# Nanobody design against arsenate reductase ArsC

Target, ArsC from Sulfurimonas aquatica: MNVNKKVLLLCSDNSSLSIIAQAILTKYLSEIDFFSGATKKSKKIDANVIKSLSSHLLWRDEYNSKVYDQNPDINYDLVITLCDKSSKECPKSLSKSTQIQIEYDVPTKNSLSEIEQIIKEMKMELIPIVRNELSE

Starting nanobody (VHH), numbered sequentially along the chain: DVQLVESGGGLVQPGGSLRLSCAASGDISSIVLTGWYRQAPGKQRELVATILSNGDAIYADSVKGRFTISRDNAKNTVYLQMNSLRPEDTAVYYCNAIVRVTRTLLGSYWGQGTLVTVSS

Co-folded model of the target and the binder:
């Protein structure tokens, strides 16, 4: 039976930062289940996000933009908010989970260069942080 | 709160070496990860190297084999040893720490930066 730790990645609309984070973390920390979501209202995943993740072999067709699953029976081992807005909007129903706030610049143009820079930073920063937070 | 102070920057010839220091003070037991960033004039800031509290280190491809990040726990100082320096390494180097502020909140703290100039 698979008893993987569960991590929820939040941003305000689940169209870029949280999808990128989910893809990177899923690739490099395969023993952990990563979920992503919008805190309130989702937007379609940006085409350049899909393109950049695909070129890095990080994209999976199962990734989609949605408001996070609000089922109170789900216990996340870690909840990560990736921008100031999502941190302020984080619902109290997630208060049982360890929460961390790690701020990344929201890509204002969703250009390929902005997305490439975010990918590089998350690989060097986010992976080791998640490993550390879940290692007990 | 954590305070970070960088030092060790300066003028060096290509092929030379410098050792940067990032001294931490305050609630230093809460530091999860320390990193070195750099920013050249007119360029985006880029992450150069990170080190976890357990000593694990990760490097940007542009500096692998030339730069080494390390930590001295007795002095609460993180070092960046920069060898085989090139003109493209010219930048202001910033220390950054990811710190556990509360049980549920990690925060980011920055130093003021130290200038490295690689020029003949």
């Amino acid at each position: 039976m698979n008893v993987n730790k569960k991590v929820l990645l939040l941003c305000s609309d689940n169209s870029s930062l949280s999808i990128i984070a989910q893809a990177i973390l899923t690739k490099y920390l395969s023993e952990i289940d990563f979920f992503s979501g919008a805190t309130k209202k989702s937007k379609k995943i940006d085409a350049n996000v899909i393109k950049s993740l695909s070129s890095h072999l990080l994209w999976r067709d199962e990734y989609n933009s949605k408001v996070y699953d609000q089922n109170p029976d789900i216990n996340y081992d870690l909840v990560i908010t990736l921008c100031d807005k999502s941190s302020k909007e984080c619902p109290k129903s997630l208060s049982k989970s360890t929460q961390i706030q790690i701020e990344y610049d929201v890509p204002t143009k969703n250009s390929l260069s902005e997305i490439e820079q975010i990918i590089k930073e998350m690989k060097m920063e986010l992976i080791p942080i998640v490993r550390n937070e879940l290692s007990e | 709160d954590v305070q970070l102070v960088e030092s060790g920057g300066g003028l060096v010839q290509p092929g030379g070496s410098l050792r940067l220091s990032c001294a931490a003070s305050g609630d230093i037991s809460s530091i999860v990860l320390t990193g070195w960033y750099r920013q050249a004039p007119g360029k985006q800031r880029e992450l150069v190297a990170t080190i976890l509290s357990n000593g694990d280190a990760i490097y940007a491809d542009s500096v692998k084999g030339r730069f080494t990040i390390s930590r001295d726990n007795a002095k609460n100082t993180v070092y960046l040893q920069m060898n085989s320096l090139r003109p493209e390494d010219t930048a202001v180097y910033y220390c950054n720490a990811i710190v556990r502020v509360t049980r549920t909140l990690l925060g980011s703290y920055w130093g003021q930066g130290t200038l490295v100039t690689v020029s003949s």

The structures were modelled, and every effect on binding is a prediction drawn from them, not a measurement.

Step 1. Arg100Leu and Leu105Phe, both in CDR3, were expected to reduce affinity greatly. Arg100 had formed a salt bridge with target Glu133, and Leu105 had rested against target Gln101. Leucine cannot pair with a carboxylate, which may have mattered, but the variant had no reliable pose in which to examine either replacement.

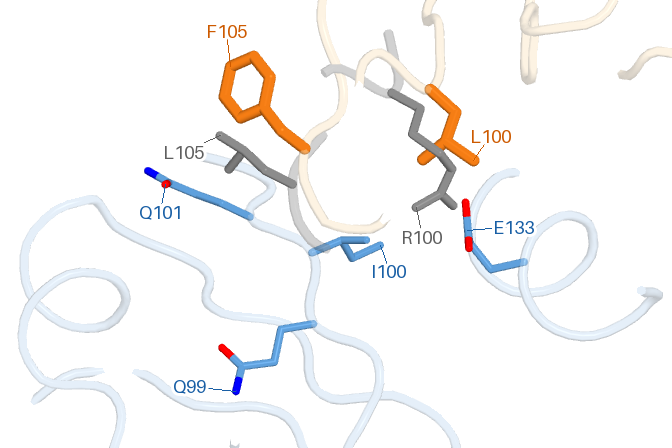
Arg100Leu and Leu105Phe near target Gln99, Ile100, Gln101 and Glu133, with old side chains in gray, new ones in orange and target residues in blue. The close-ups each come from a single predicted structure, whose polar contacts are dashed; the discussion ignores those that don't recur across predictions.

Step 2. With Val32Arg and Leu33Phe in CDR1, affinity was expected to fall. Val32 had lain against target Asn132, and Leu33 against target Pro128. Larger side chains might have crowded this helix, although the model could not place the variant with confidence.

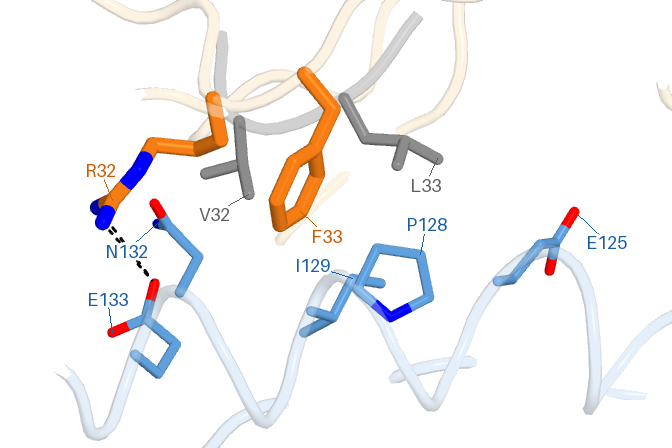
Val32Arg and Leu33Phe near target Glu125, Pro128, Ile129, Asn132 and Glu133.

Step 3. Ser53Gly in CDR2 was expected to reduce affinity sharply. Ser53 had only grazed target Asn132, and no dependable pose emerged, so contacts did not explain the loss. Glycine may have made the loop too flexible.

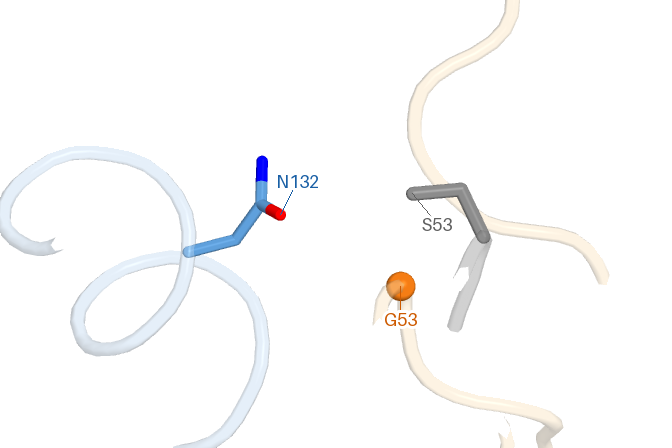
Ser53Gly near target Asn132, with the variant laid onto the earlier pose.

Step 4. Thr50Val in CDR2 was expected to enhance affinity greatly, and the variant became the parent sequence. Threonine had hydrogen-bonded to the backbone of target Met124, whereas valine, similar in shape but nonpolar, touched that residue only lightly. Binder Ile58 lost its packing on target Pro128, while binder Ser108 gained a backbone hydrogen bond with target Gln101. A methyl group may have suited the methionine's surroundings better than a hydroxyl, though so light a contact hardly explained the size of the gain.

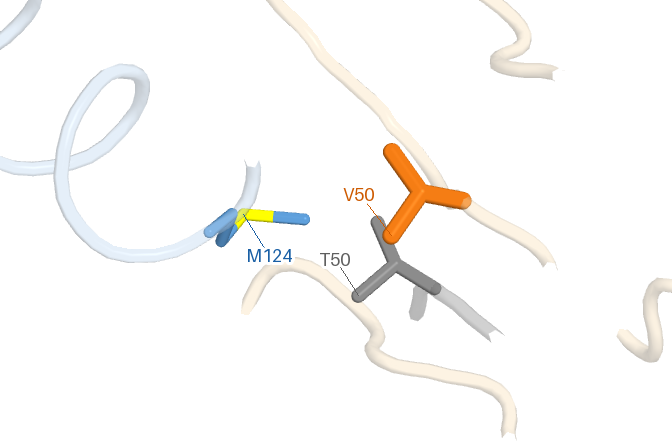
Thr50Val beside target Met124.

Step 5. Ile98Phe and Gly107Lys in CDR3 were together expected to reduce affinity. The phenyl ring kept isoleucine's contact with target Ile129 and also reached Ile102 and Glu125. Lysine, like glycine, scarcely met target Gln101. Framework Leu47 lost a backbone hydrogen bond to target Glu121, so broader packing at one site came with a loss at another.

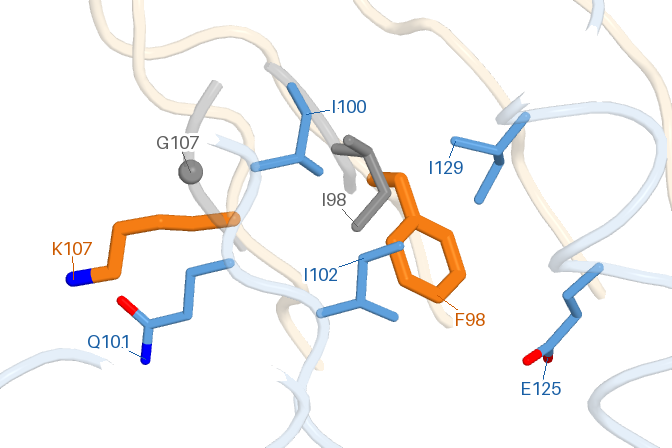
Ile98Phe and Gly107Lys near target Ile100, Gln101, Ile102, Glu125 and Ile129.

Step 6. Ile58Asp in CDR2 and Ser108His in CDR3 were expected to enhance affinity, and both entered the parent sequence. Aspartate only brushed target Met124, where isoleucine had packed. Histidine gave up serine's backbone bond with target Gln101 and lay loosely near Lys85, Glu103 and Glu125.

The pose shifted: framework Tyr37 packed against target Glu121, and framework Gln44 gained packing and a hydrogen bond with target Ser113. Binder Leu33, Leu47 and Thr104 each lost a contact. The benefit probably came from this reseating more than from either side chain's own contacts.

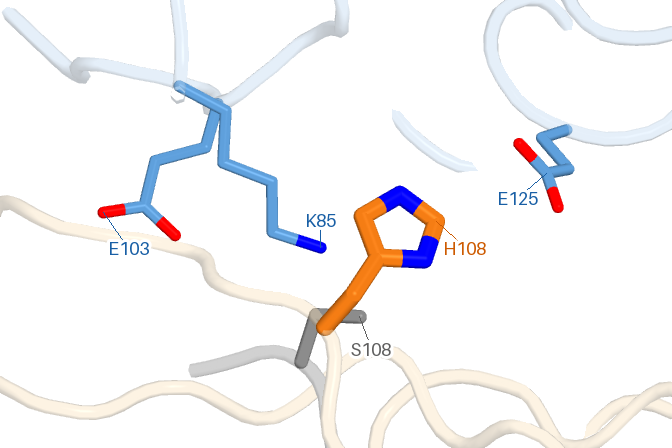
Ser108His near target Lys85, Glu103 and Glu125, with the old binder laid onto the new pose.

Step 7. Leu106Gly in CDR3 was expected to reduce affinity. Leucine had paired its backbone with Gln101 and Glu103 of a target strand while its side chain packed on target Ile102 and Ile129. Glycine kept only a faint touch on Gln101. The binder moved and, despite some new packing elsewhere, lost the framework contacts gained in step 6. A hydrophobic side chain here seemed to hold the strand pairing in place.

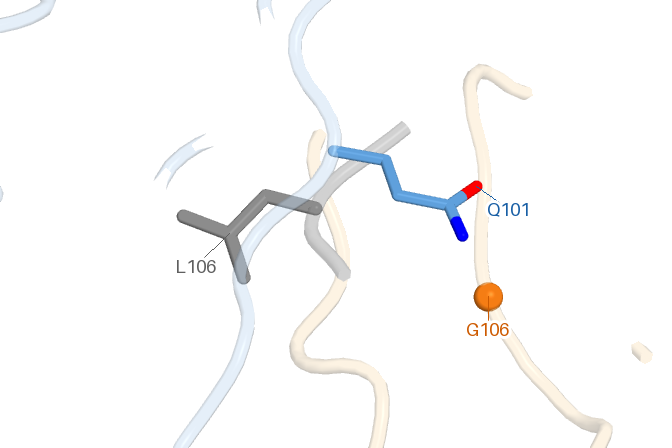
Leu106Gly near target Gln101, with the old binder laid onto the new pose.

Step 8. For Val50Thr in CDR2 with Leu106Ile in CDR3, a large drop in affinity was expected. Threonine still packed on target Met124, but Ile106 paired with target Gln99 and Gln101, two residues along from leucine's partners. Its side chain met target Ile100 and Glu133 instead of Ile102 and Ile129, and binder Gln44 left target Ser113 and Gln117. The result agreed with the preference for valine in step 4, though the slipped pairing may also have contributed.

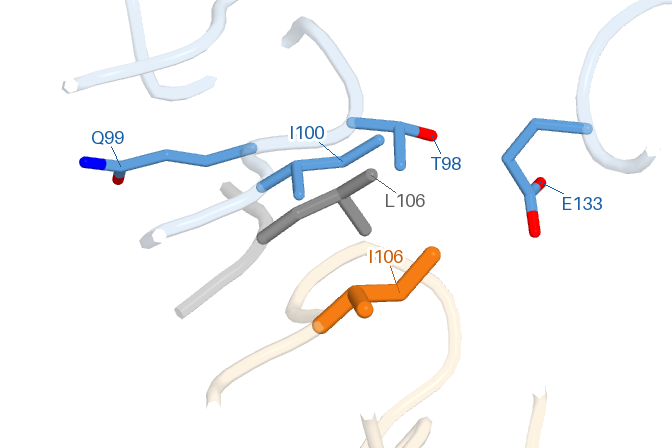
Leu106Ile near target Thr98, Gln99, Ile100 and Glu133, with the old binder laid onto the new pose.

Step 9. Asn54Asp in CDR2, combined with Leu106Ile, was expected to reduce affinity. Neither residue at 54 made a lasting target contact. This time Ile106 kept the backbone bonds to target Gln101 and Glu103, but packed on Glu133 in place of Ile102 and Ile129. At target Gln117, binder Arg45 gained a backbone hydrogen bond and Gln44 lost its packing. Poorer hydrophobic contact or extra negative charge near an acidic surface could have been responsible.

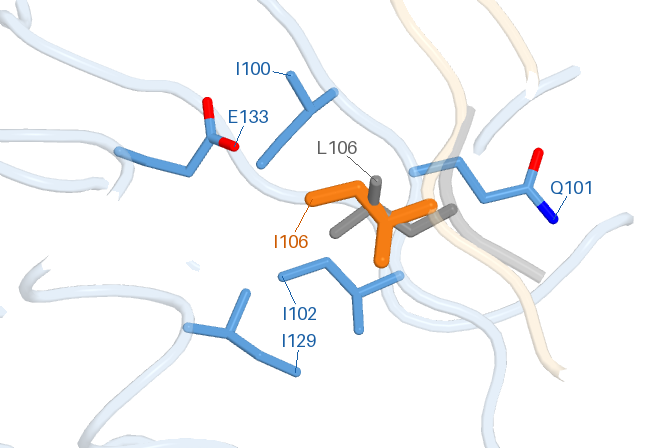
Leu106Ile near target Ile100, Gln101, Ile102, Ile129 and Glu133.

Step 10. Val32Tyr, Val50Trp, Leu52Trp and Thr104Tyr, spread over all three CDRs, were expected to reduce affinity severely. Where valine had just reached target Ile129, Tyr32 packed on it and hydrogen-bonded to Asn132 and Glu133. Trp50 stayed on target Met124, Trp52 added Met124 to leucine's Pro128 contact, and binder Tyr104 kept the backbone bond with target Gln101. However, the pose changed and binder Gln44 lost target Ser113 and Gln117, suggesting that the combined bulk displaced the framework.

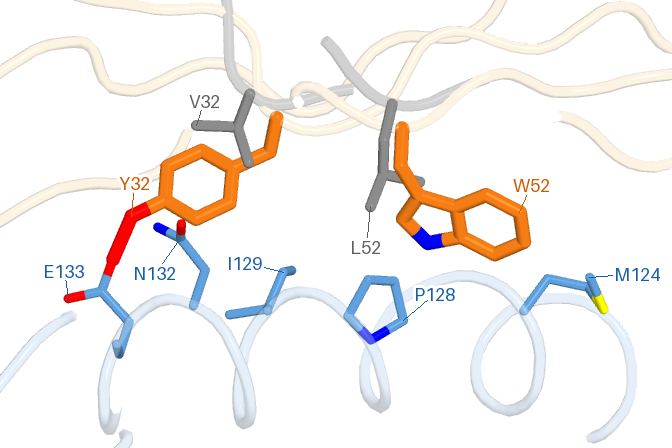
Val32Tyr and Leu52Trp near target Met124, Pro128, Ile129, Asn132 and Glu133.

Step 11. Leu33Phe, Asp58Asn, Ile98Phe and Gly107Arg, again across the three CDRs, left expected affinity far below that of the parent sequence. Both rings widened existing packing, Phe33 to target Ile129 and Phe98 to target Ile102. Asn58 remained marginal at target Met124, and Arg107 turned a slight contact with target Glu103 into a salt bridge. Yet binder Val50 stopped packing on Met124, as did Gln44 on target Ser113 and Gln117. Two rings sharing target Glu125 and Ile129 may have unsettled the fit.

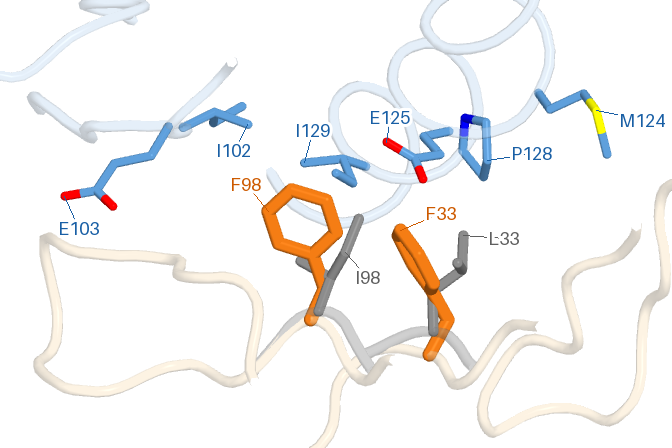
Leu33Phe and Ile98Phe near target Ile102, Glu103, Met124, Glu125, Pro128 and Ile129.

Step 12. Ser53Pro in CDR2, with Ile98Phe, Thr104Ser and Leu106Ile in CDR3, was expected to enhance affinity, and all four were carried forward. Phe98 added target Ile102 and Tyr104 to its Glu125 and Ile129 contacts. Ile106 retained the strand pairing and target Ile102, trading Ile129 for Glu133, while Ser104 preserved the backbone bond with target Gln101. Like serine, Pro53 had no steady contact, but it may have stiffened its loop.

Binder Val32, Leu33 and Tyr37 gained packing on target Ile129, Pro128 and Glu125, respectively, although Gln44 lost a hydrogen bond to target Ser113. Phe98 and Ile106 had each appeared in variants predicted to be weaker, so their value probably depended on context.

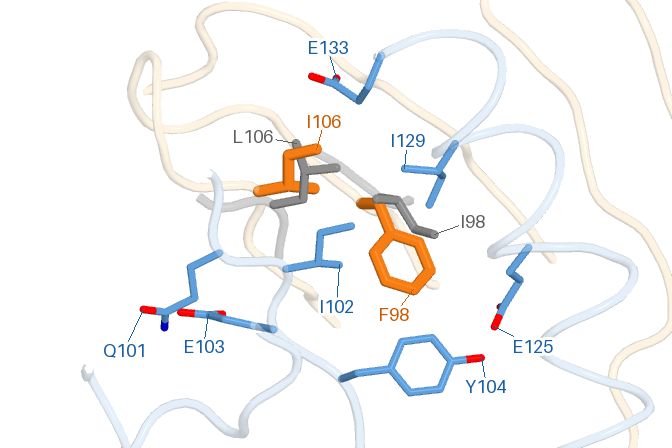
Ile98Phe and Leu106Ile near target Gln101, Ile102, Glu103, Tyr104, Glu125, Ile129 and Glu133.

Step 13. Arg100Lys and Ile106Arg in CDR3 were expected to reduce affinity markedly. Lysine maintained the salt bridge with target Glu133. Arg106 formed one with target Glu103 but lost isoleucine's packing and both backbone bonds. Binder Leu105 took over contacts with target Gln101 and Ile102, while Val32, Tyr37 and Gln44 each lost one. As in step 7, removing the hydrophobic anchor was a plausible cause.

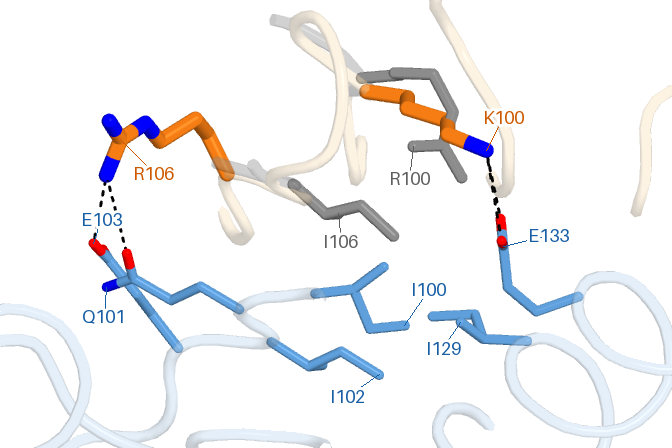
Arg100Lys and Ile106Arg near target Ile100, Gln101, Ile102, Glu103, Ile129 and Glu133.

Step 14. Ser104Thr and Gly107Lys in CDR3 were expected to leave affinity about unchanged, and neither was kept. The backbone bond from binder position 104 to target Gln101 persisted. Lysine packed on target Glu103, which glycine had hardly reached, but binder Leu105 lost its packing there and Gln44 lost its bond to the backbone of target Ser113. These changes may have cancelled out.

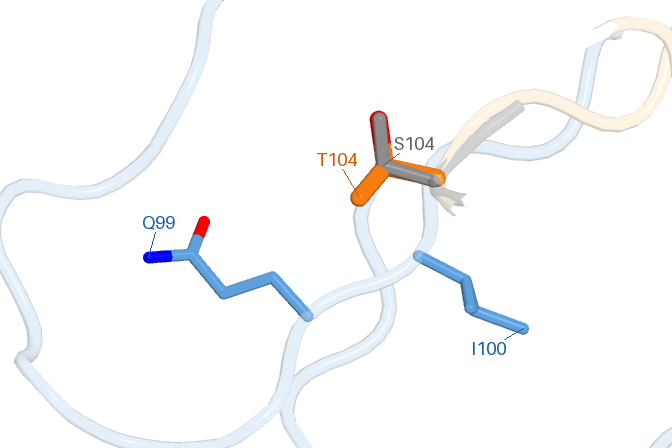
Ser104Thr near target Gln99 and Ile100.

Step 15. Leu33Trp in CDR1, with Asn96Lys, Arg100His and Tyr109Trp in CDR3, made little difference to expected affinity, and the parent sequence stood. Trp33 exchanged target Pro128 for packing and a hydrogen bond at Met124. Lys96 turned a hydrogen bond with target Glu125 into a salt bridge, while His100 did the reverse at target Glu133. Trp109 packed on target Lys85, which tyrosine had merely skimmed. Lost packing at binder Val32, Tyr37 and Gln44 may have offset the gains.

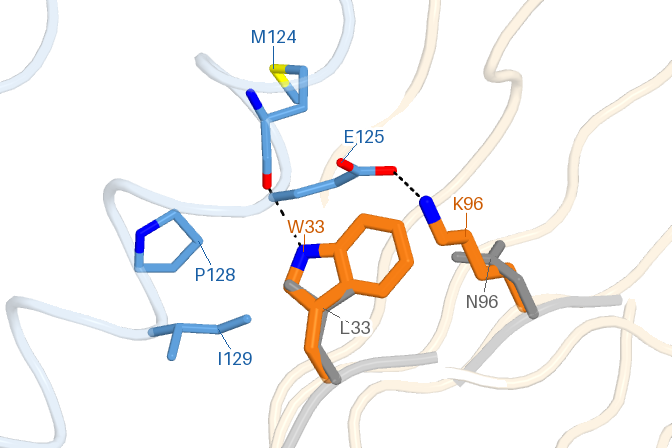
Leu33Trp and Asn96Lys near target Met124, Glu125, Pro128 and Ile129.

The best design came from step 12 and carried Thr50Val, Ser53Pro, Ile58Asp, Ile98Phe, Thr104Ser, Leu106Ile and Ser108His. Its interface was confidently modelled, and its expected affinity was far above that of the starting nanobody.

Final sequence: DVQLVESGGGLVQPGGSLRLSCAASGDISSIVLTGWYRQAPGKQRELVAVILPNGDADYADSVKGRFTISRDNAKNTVYLQMNSLRPEDTAVYYCNAFVRVTRSLIGHYWGQGTLVTVSS

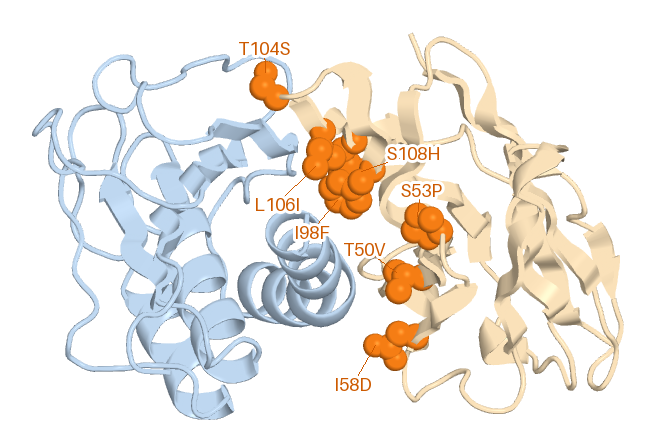
The final complex, with the target in pale blue, the binder in pale orange and side chains that differ from the start as orange spheres.

The predictions favored a binder that paired its CDR3 backbone with target Gln101 and Glu103 while covering the neighboring helix. This called for leucine or isoleucine at binder position 106 and, in the right company, phenylalanine at 98, over target Ile102 and Ile129. Aliphatic side chains at binder positions 32, 33, 50 and 52 covered target Met124, Pro128 and Ile129, with valine preferred to threonine at 50. Polar partners met the target's acids: binder Arg100 at Glu133, Tyr37 and Asn96 at Glu125, and Arg45 at Asp105 and Glu121.

The predictions disfavored glycine at binder position 53 or 106 and, less certainly because other replacements accompanied them, leucine at 100, arginine at 106 and several added aromatic rings at once. New contacts generally did not pay when the strand pairing slipped or framework Gln44 pulled away from target Ser113 and Gln117.